# Shaping a nanobody against a hydrogenase maturation protease

The target is a hydrogenase maturation protease from Actinomycetota. Its binding site is made largely of loops, bordered by helices and a strand.

Target sequence: MTGEVLVGGIGLPWLRDLDFGTKFIERVENLPWPEGVLLEDLSYAAHRVLHRLQEIVPSKVVLVGAMPRDVDPPGTVRRYRLDLTPPPPEEVHDRLSESVGGIIDLDHTLAVVRYWQALPVDTTVIEVEPEDRAFGLGFSDPVEQAVEEVLRLVREEVGVTGVPG

Starting nanobody: EVQLQESGGGLVQAGGSLRLSCAASGSISSDDFLGWYRQAPGKQREVVAVIYGGGNTAYVDSVKGRFTISRDNAKNTVYLQMNSLKPEDTAVYYCNVKRMLRPSRDEWGKGTLVTVSS

A model of the two together, with the target as the first chain:
């Protein structure tokens, strides 16, 4: 309705590379963005992310975070169009319970918001493969080096083409 | 809007103990994450101890077994019990509340100085 595009970062604080989504938003939110693009740190319990999406009703969502898949080298950036098929209810119950208990990542958040069908068809996920998941601050070198590529992909998704609008 | 006020810092001999308190002016949800950070002169601020939503705690290795973070939800207060203090623990200690409601945001205290003399 408003045509807003939401760029959301999802991370878990104090776990180094796993906090990528949080720190990415913090790093880039003050850069110039096209009108109608909202950048938000969504690093909170999944049911509250659901409520935020229901308030904004965005026409497009781009979600950013680190998520270990353990099949790619650390720092690998993966971009994909999200499959909106709702997960089974058992998975949603477990993911929501874990999220309320403090586990915050892409998989937990997406399970909840997919089940309640709160995402627009135009939803893209940009993941980074983490290296260091220890308690502490700051990224590993491979994840730090991925920041520029993630920013480039986010700009591409929201229509930053180098042509002033 | 939540304001944080640390107290309990001071000068202490090595091997001694201090208890830091951080009182919040407003309600803190059980979902909010709580932390203590410290910054020694000439060094970057480091996270020392945290409580996640749900109550799990974590500590930087250099303080494990010596420091204990806790919270009192009725008083909107978080504590850091610091035992067996070392000169390396000398720093300004900051309380942090990461509000896990939307929008998410960090609230910081003004800091309290802990000096550990040898």

Every structure and effect described here comes from computation, not measurement. Residues are numbered sequentially along each chain, without an antibody numbering scheme. All substitutions are in the binder, and each mutant is compared with its parent, the best design so far.

## CDR2 and the surrounding loops

Problem: Should we worry that tryptophan in place of Tyr52, serine in place of Gly53, phenylalanine in place of Ala58 and glycine in place of Arg102 might wreck binding?

Solution: Yes, binding is predicted to worsen greatly. In the parent, Tyr52 rests against target Leu12 and Trp14 and hydrogen-bonds to the backbone of target Pro13, while Arg102 forms a salt bridge with target Glu55. The mutant cannot be placed reliably, so its contacts are unknown.

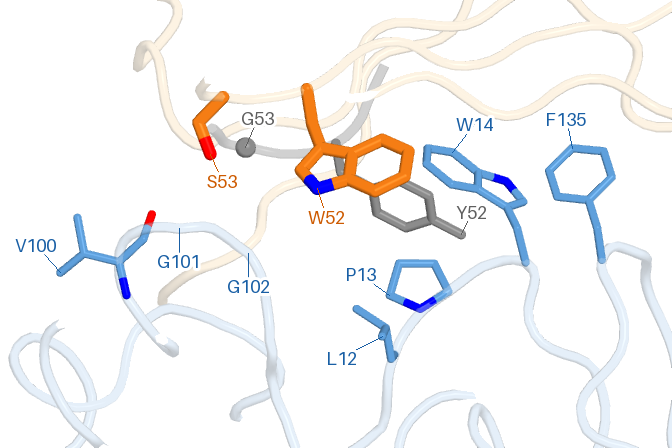
Tryptophan 52 and serine 53, overlaid on the parent's pose near target Pro13 and Trp14, with old side chains gray, new ones orange and target residues blue. Each close-up shows one of several predicted models, with close polar atoms joined by dashes; the text counts only contacts that most of the models share.

Problem: Rate aspartates in place of Leu34 and Gly54 as positive, negative or null for affinity.

Solution: Most likely strongly negative. The old residues only graze target Trp14 and Gly101, respectively, which explains little. Charge at position 34, usually inward-facing in nanobodies, may disturb the fold.

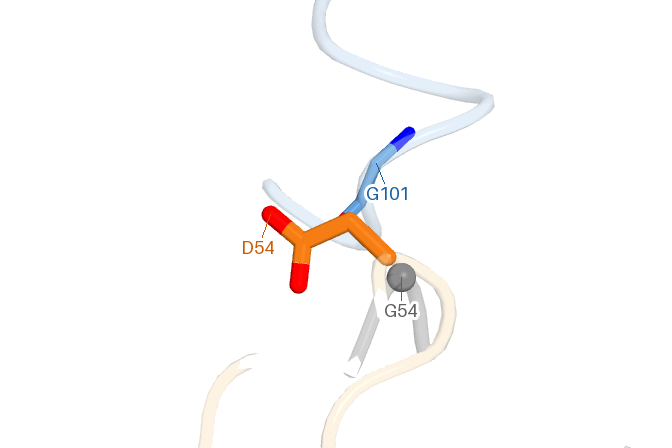
Aspartate in place of Gly54, with target Gly101.

Problem: Are arginine in place of Tyr52 and phenylalanine in place of Leu101 expected to increase affinity?

Solution: No, a large decrease is expected, with no dependable pose. Leu101 lies against target Arg48 in the parent. Arginine 52 may bring an unwelcome charge to the nonpolar patch around target Trp14.

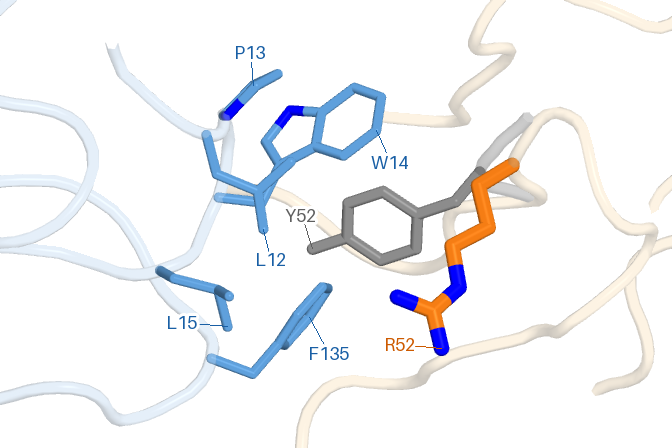
Arginine 52, overlaid on the parent's pose near target Leu12, Pro13 and Trp14.

Problem: Could phenylalanine in place of Tyr52, valine in place of Gly54, arginine in place of Ala58 and asparagine in place of Ser104 boost binding?

Solution: No, they likely reduce it sharply, and placement is uncertain. Phenylalanine lacks tyrosine's hydrogen-bonding hydroxyl, and arginine puts charge where Ala58 meets target Phe135. Either could matter.

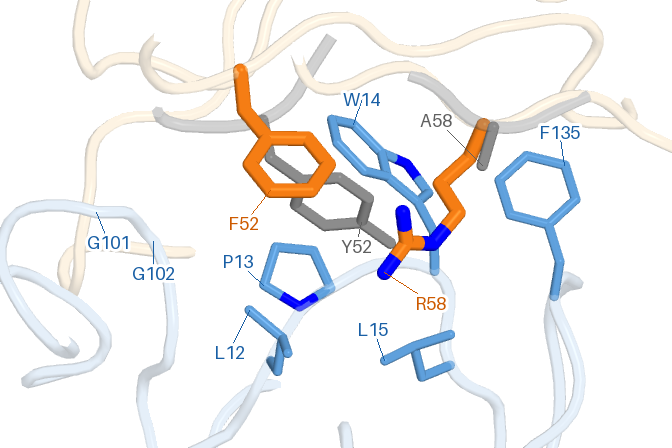
Phenylalanine 52 and arginine 58, overlaid on the parent's pose near target Trp14 and Phe135.

Problem: True or false: with asparagine in place of Asp31, leucine in place of Tyr52, arginine in place of Lys98 and isoleucine in place of Ser104, binding is weaker than the parent's.

Solution: True, it is predicted to be much weaker, with no clear pose. Neutral asparagine cannot keep Asp31's salt bridge to target Arg48, and leucine cannot supply Tyr52's hydrogen bond. Lys98's packing on target Pro13 may also be disturbed.

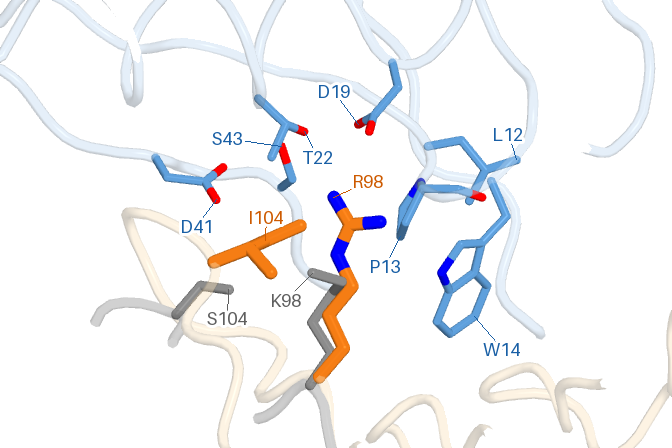
Arginine 98 and isoleucine 104, overlaid on the parent's pose near target Pro13 and Asp41.

## Around the target's Trp14 loop and Arg48

Problem: With methionine in place of Phe33 and serine in place of Tyr52, would binding suffer?

Solution: Yes, in the prediction it does, and the pose is unresolved. Phe33 packs against target Leu12, Pro13, Trp14 and Ile104. Removing both aromatic rings probably leaves this patch poorly covered.

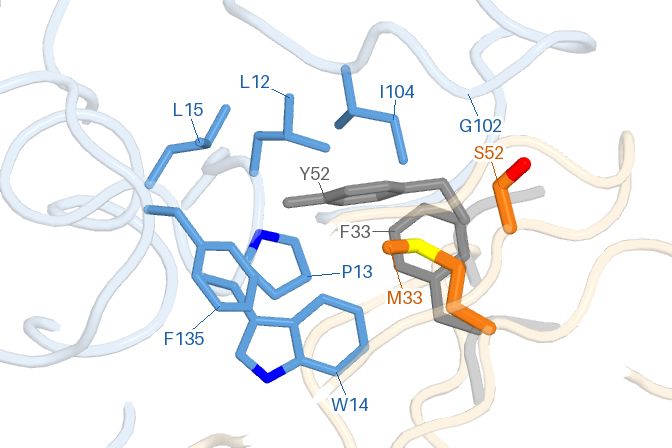
Methionine 33 and serine 52, overlaid on the parent's pose near target Pro13, Trp14 and Ile104.

Problem: Is there reason to fear aspartate in place of Tyr52 and lysine in place of Leu101?

Solution: Yes, predicted binding falls steeply. No trustworthy pose emerges, but the parent's geometry suggests an acid beside target Trp14 and a positive charge beside target Arg48, both potentially costly.

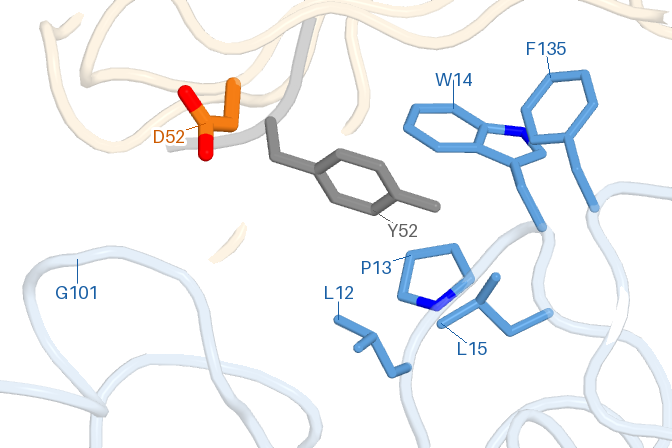
Aspartate 52, overlaid on the parent's pose near target Pro13 and Trp14.

Problem: How would you rate glycine in place of Leu34, glutamines in place of Tyr52 and Leu101, and proline in place of Gly53?

Solution: Very negative for predicted affinity, with no settled pose. Besides the loss of Tyr52's ring, rigid proline may reshape CDR2, and glycine may leave a cavity in the core.

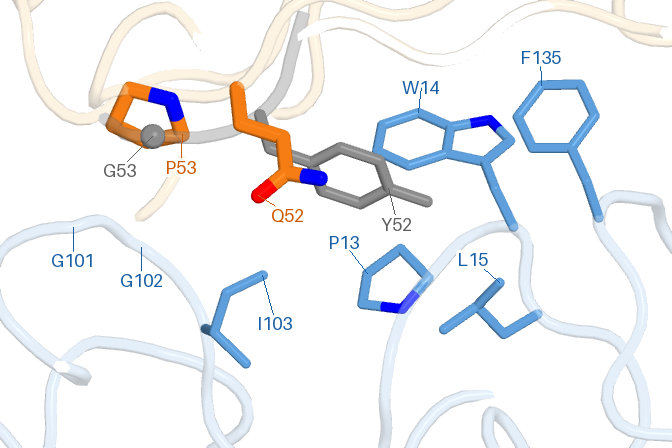
Glutamine 52 and proline 53, with target Pro13, Trp14 and Gly101.

Problem: Should affinity rise with aspartate in place of Phe33, serines in place of Gly53 and Leu101, and glutamate in place of Arg102?

Solution: No, a decrease is expected, and the mutant's position is uncertain. Aspartate seems ill-suited to Phe33's nonpolar surroundings. Glutamate 102 could attract target Arg52 but repel target Glu55.

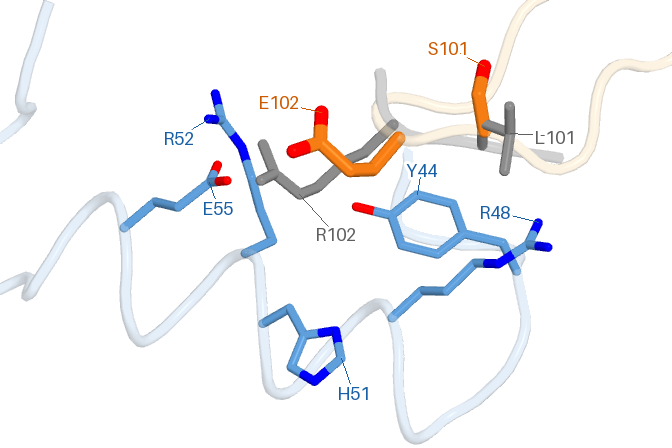
Glutamate 102 and serine 101, with target Arg48, Arg52 and Glu55.

Problem: Could tyrosine in place of Gly53 and threonine in place of Ala58 strengthen binding?

Solution: No, they likely weaken it greatly, leaving no reliable pose. Gly53 has no lasting target contact, so lost contacts there explain nothing. The loop may need glycine's flexibility or small size.

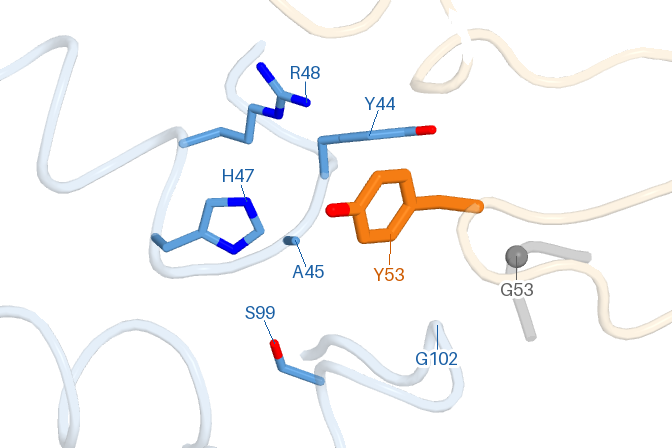
Tyrosine in place of Gly53, with target Tyr44, His47 and Arg48.

Problem: True or false: arginine in place of Val50, aspartate in place of Tyr52, asparagine in place of Tyr59 and glutamate in place of Leu101 loosen binding.

Solution: True, predicted binding is far weaker, with no credible pose. Val50 nestles against target Trp14 and Phe135, and Tyr59 skims the latter. Charges at 50 and 52 probably suit this aromatic surface poorly.

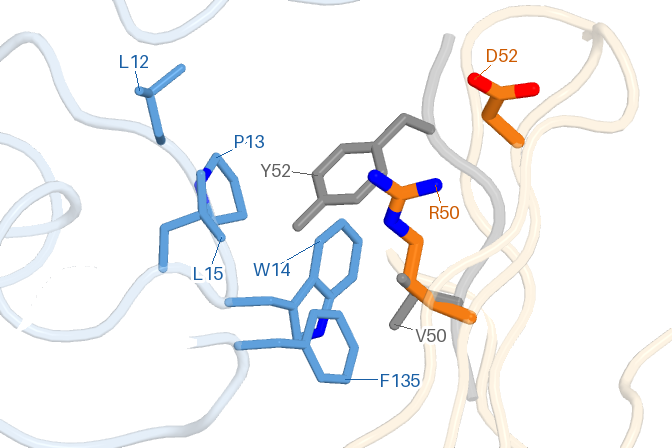
Aspartate 52 and arginine 50, with target Trp14 and Phe135.

Problem: Would binding suffer with glutamines in place of Asp31 and Leu34?

Solution: Yes, it is predicted to, and placement is doubtful. Glutamine cannot form the salt bridge to target Arg48, and polarity at 34 may unsettle the core.

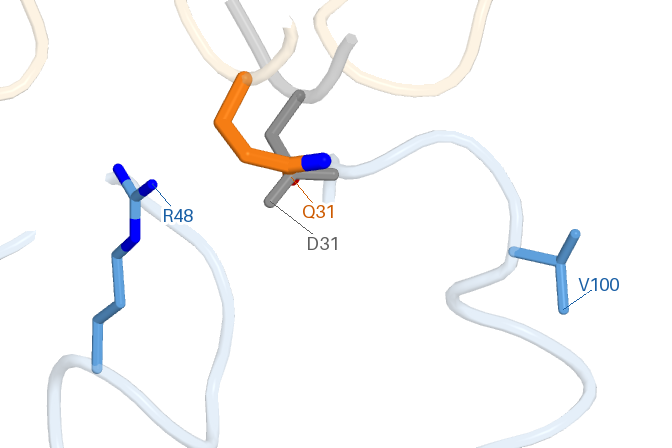
Glutamine in place of Asp31, with target Arg48 and Val100.

Problem: Should lysine in place of Phe33 and isoleucine in place of Leu101 worry us?

Solution: Yes, modelled binding worsens, without a firm pose. Isoleucine is the milder change, so suspicion falls on the charge replacing Phe33's ring against target Pro13 and Trp14.

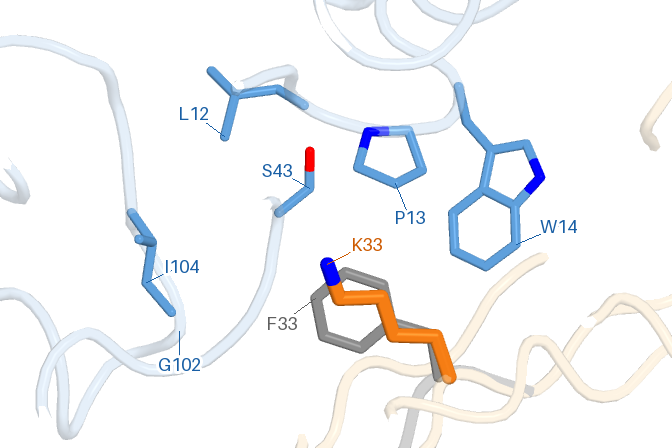
Lysine in place of Phe33, with target Pro13, Trp14 and Ile104.

## Along the target's Tyr44 and Gly101

Problem: Rate glutamine in place of Met100 and asparagine in place of Leu101 for affinity.

Solution: Positive, most likely, and this mutant becomes the parent. Packing on target Tyr44 and Arg48 gives way to light touches: Gln100 with target Ser43, Tyr44, Ala45 and Arg48, and Asn101 with that arginine. Elsewhere, binder Gly54 gains a backbone-to-backbone hydrogen bond with target Gly101. The amides may suit this polar edge and let the nanobody settle differently.

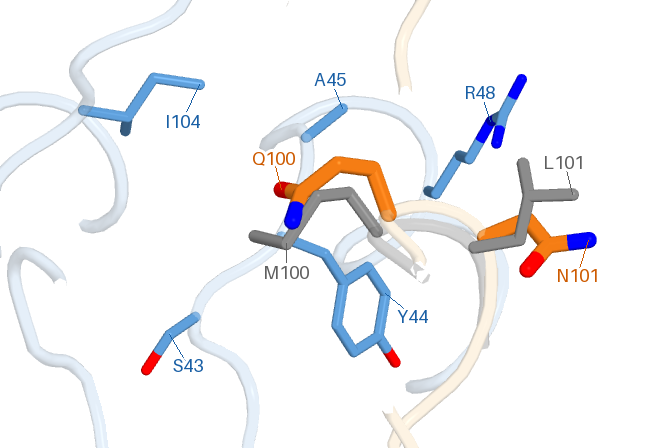
Glutamine 100 and asparagine 101, with target Tyr44, Ala45 and Arg48.

Problem: Are asparagine in place of Gly54 and isoleucine in place of Ala58 expected to increase affinity?

Solution: Yes, an increase is expected, and both carry forward into the next parent. Asn54 trades glycine's hydrogen bond for packing on target Gly101 and Gly102. Ile58 keeps the contact with target Phe135, perhaps covering it more fully. Binder Tyr37 loses its packing on target Leu137.

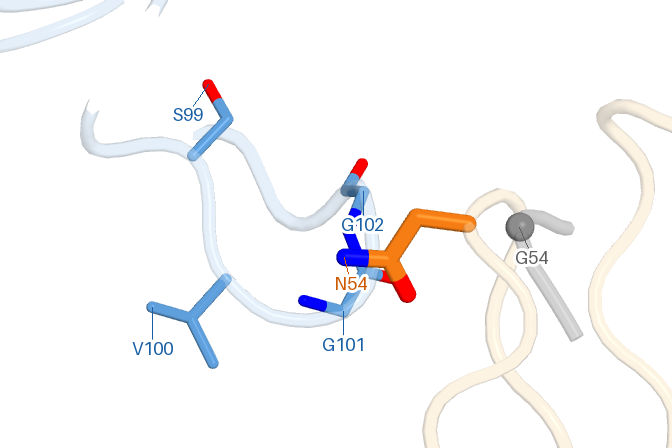
Asparagine in place of Gly54, with target Val100, Gly101 and Gly102.

Problem: Could asparagine in place of Ile58, serine in place of Asn101, glutamate in place of Arg102 and alanine in place of Ser104 boost binding?

Solution: No, they likely reduce it, so the parent stays. Asn58 still meets target Phe135, and Ser101 brushes target Tyr44 and Arg48. Where Arg102 now only grazes target Tyr44, Glu102 lies against target Arg52, close to the like-charged target Glu55. Position 104 shifts from target Asp41 to Tyr44. CDR2 loses Tyr52's hydrogen bond and the packing of Asn54 on target Gly102 and Asn56 on target Gly101. Repulsion and this loosening may both contribute.

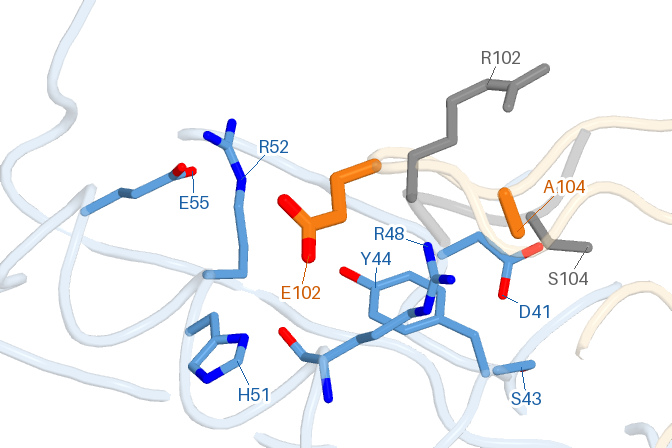
Glutamate 102 and alanine 104, with target Asp41, Tyr44, Arg52 and Glu55.

Problem: True or false: glutamate in place of Asp31, valines in place of Leu34 and Asn96, and serine in place of Pro103 give weaker binding than the parent's.

Solution: False, binding is predicted to tighten, and all four are kept. Asp31 has no steady contact in this parent, whereas the longer Glu31 forms a salt bridge with target Arg48. Ser103 exchanges proline's packing on target Tyr44 for a hydrogen bond to the backbone of target Asp41. Val34 still grazes target Trp14, while Val96 drops that faint contact.

Binder Lys98 leaves target Trp14 and pairs with target Asp41, Tyr37 gains packing on target Trp14 and Leu137, and Asn54 loses target Gly102. The new polar links plausibly help, though no substitution is tested alone.

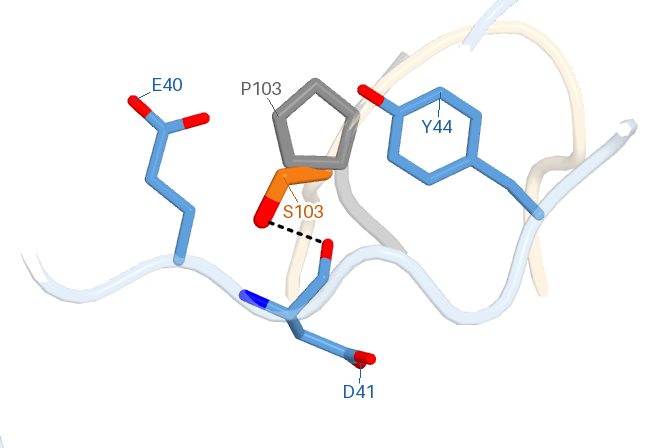
Serine in place of Pro103, with target Glu40, Asp41 and Tyr44.

## What the target wants

This last mutant is the best overall, with a confidently modelled interface and predicted binding far better than the start's.

Final nanobody: EVQLQESGGGLVQAGGSLRLSCAASGSISSEDFVGWYRQAPGKQREVVAVIYGNGNTIYVDSVKGRFTISRDNAKNTVYLQMNSLKPEDTAVYYCVVKRQNRSSRDEWGKGTLVTVSS

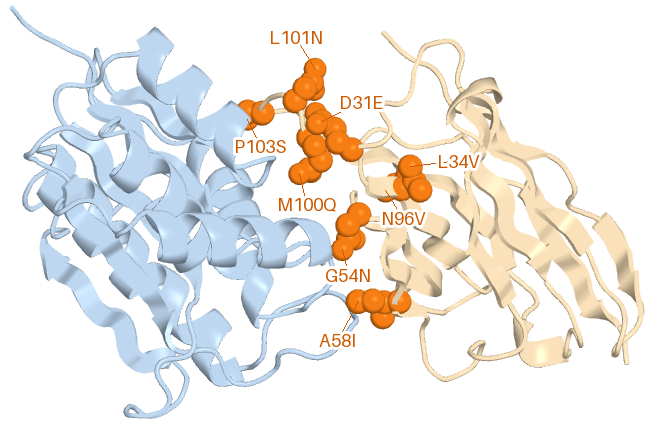
The final complex, with the target pale blue, the binder pale orange and side chains that differ from the start as orange spheres.

The predictions favor a nonpolar center. Binder Phe33, Tyr37, Val47, Val50 and Tyr52 surround target Trp14, with both tyrosines also making hydrogen bonds. Binder Val47, Val50, Ile58 and Val60 cover target Phe135.

At the rim they favor amides and hydroxyls that reach the target's backbone: Asn54 to Val100 and Gly101, Asn56 to Gly101, Gln100 to Ala45 and Ser103 to Asp41. Binder Asn101 rests on target Arg48. Charges find opposite partners, with binder Glu31, Lys98 and Arg105 meeting target Arg48, Asp41 and Glu29, respectively.

The predictions disfavor replacing Phe33, Tyr52 or Gly53, putting charge against the aromatic patch, removing the acid at 31, losing the hydrophobic side chain at 34, and placing glutamate at 102. Because substitutions always come in groups, each preference remains an inference.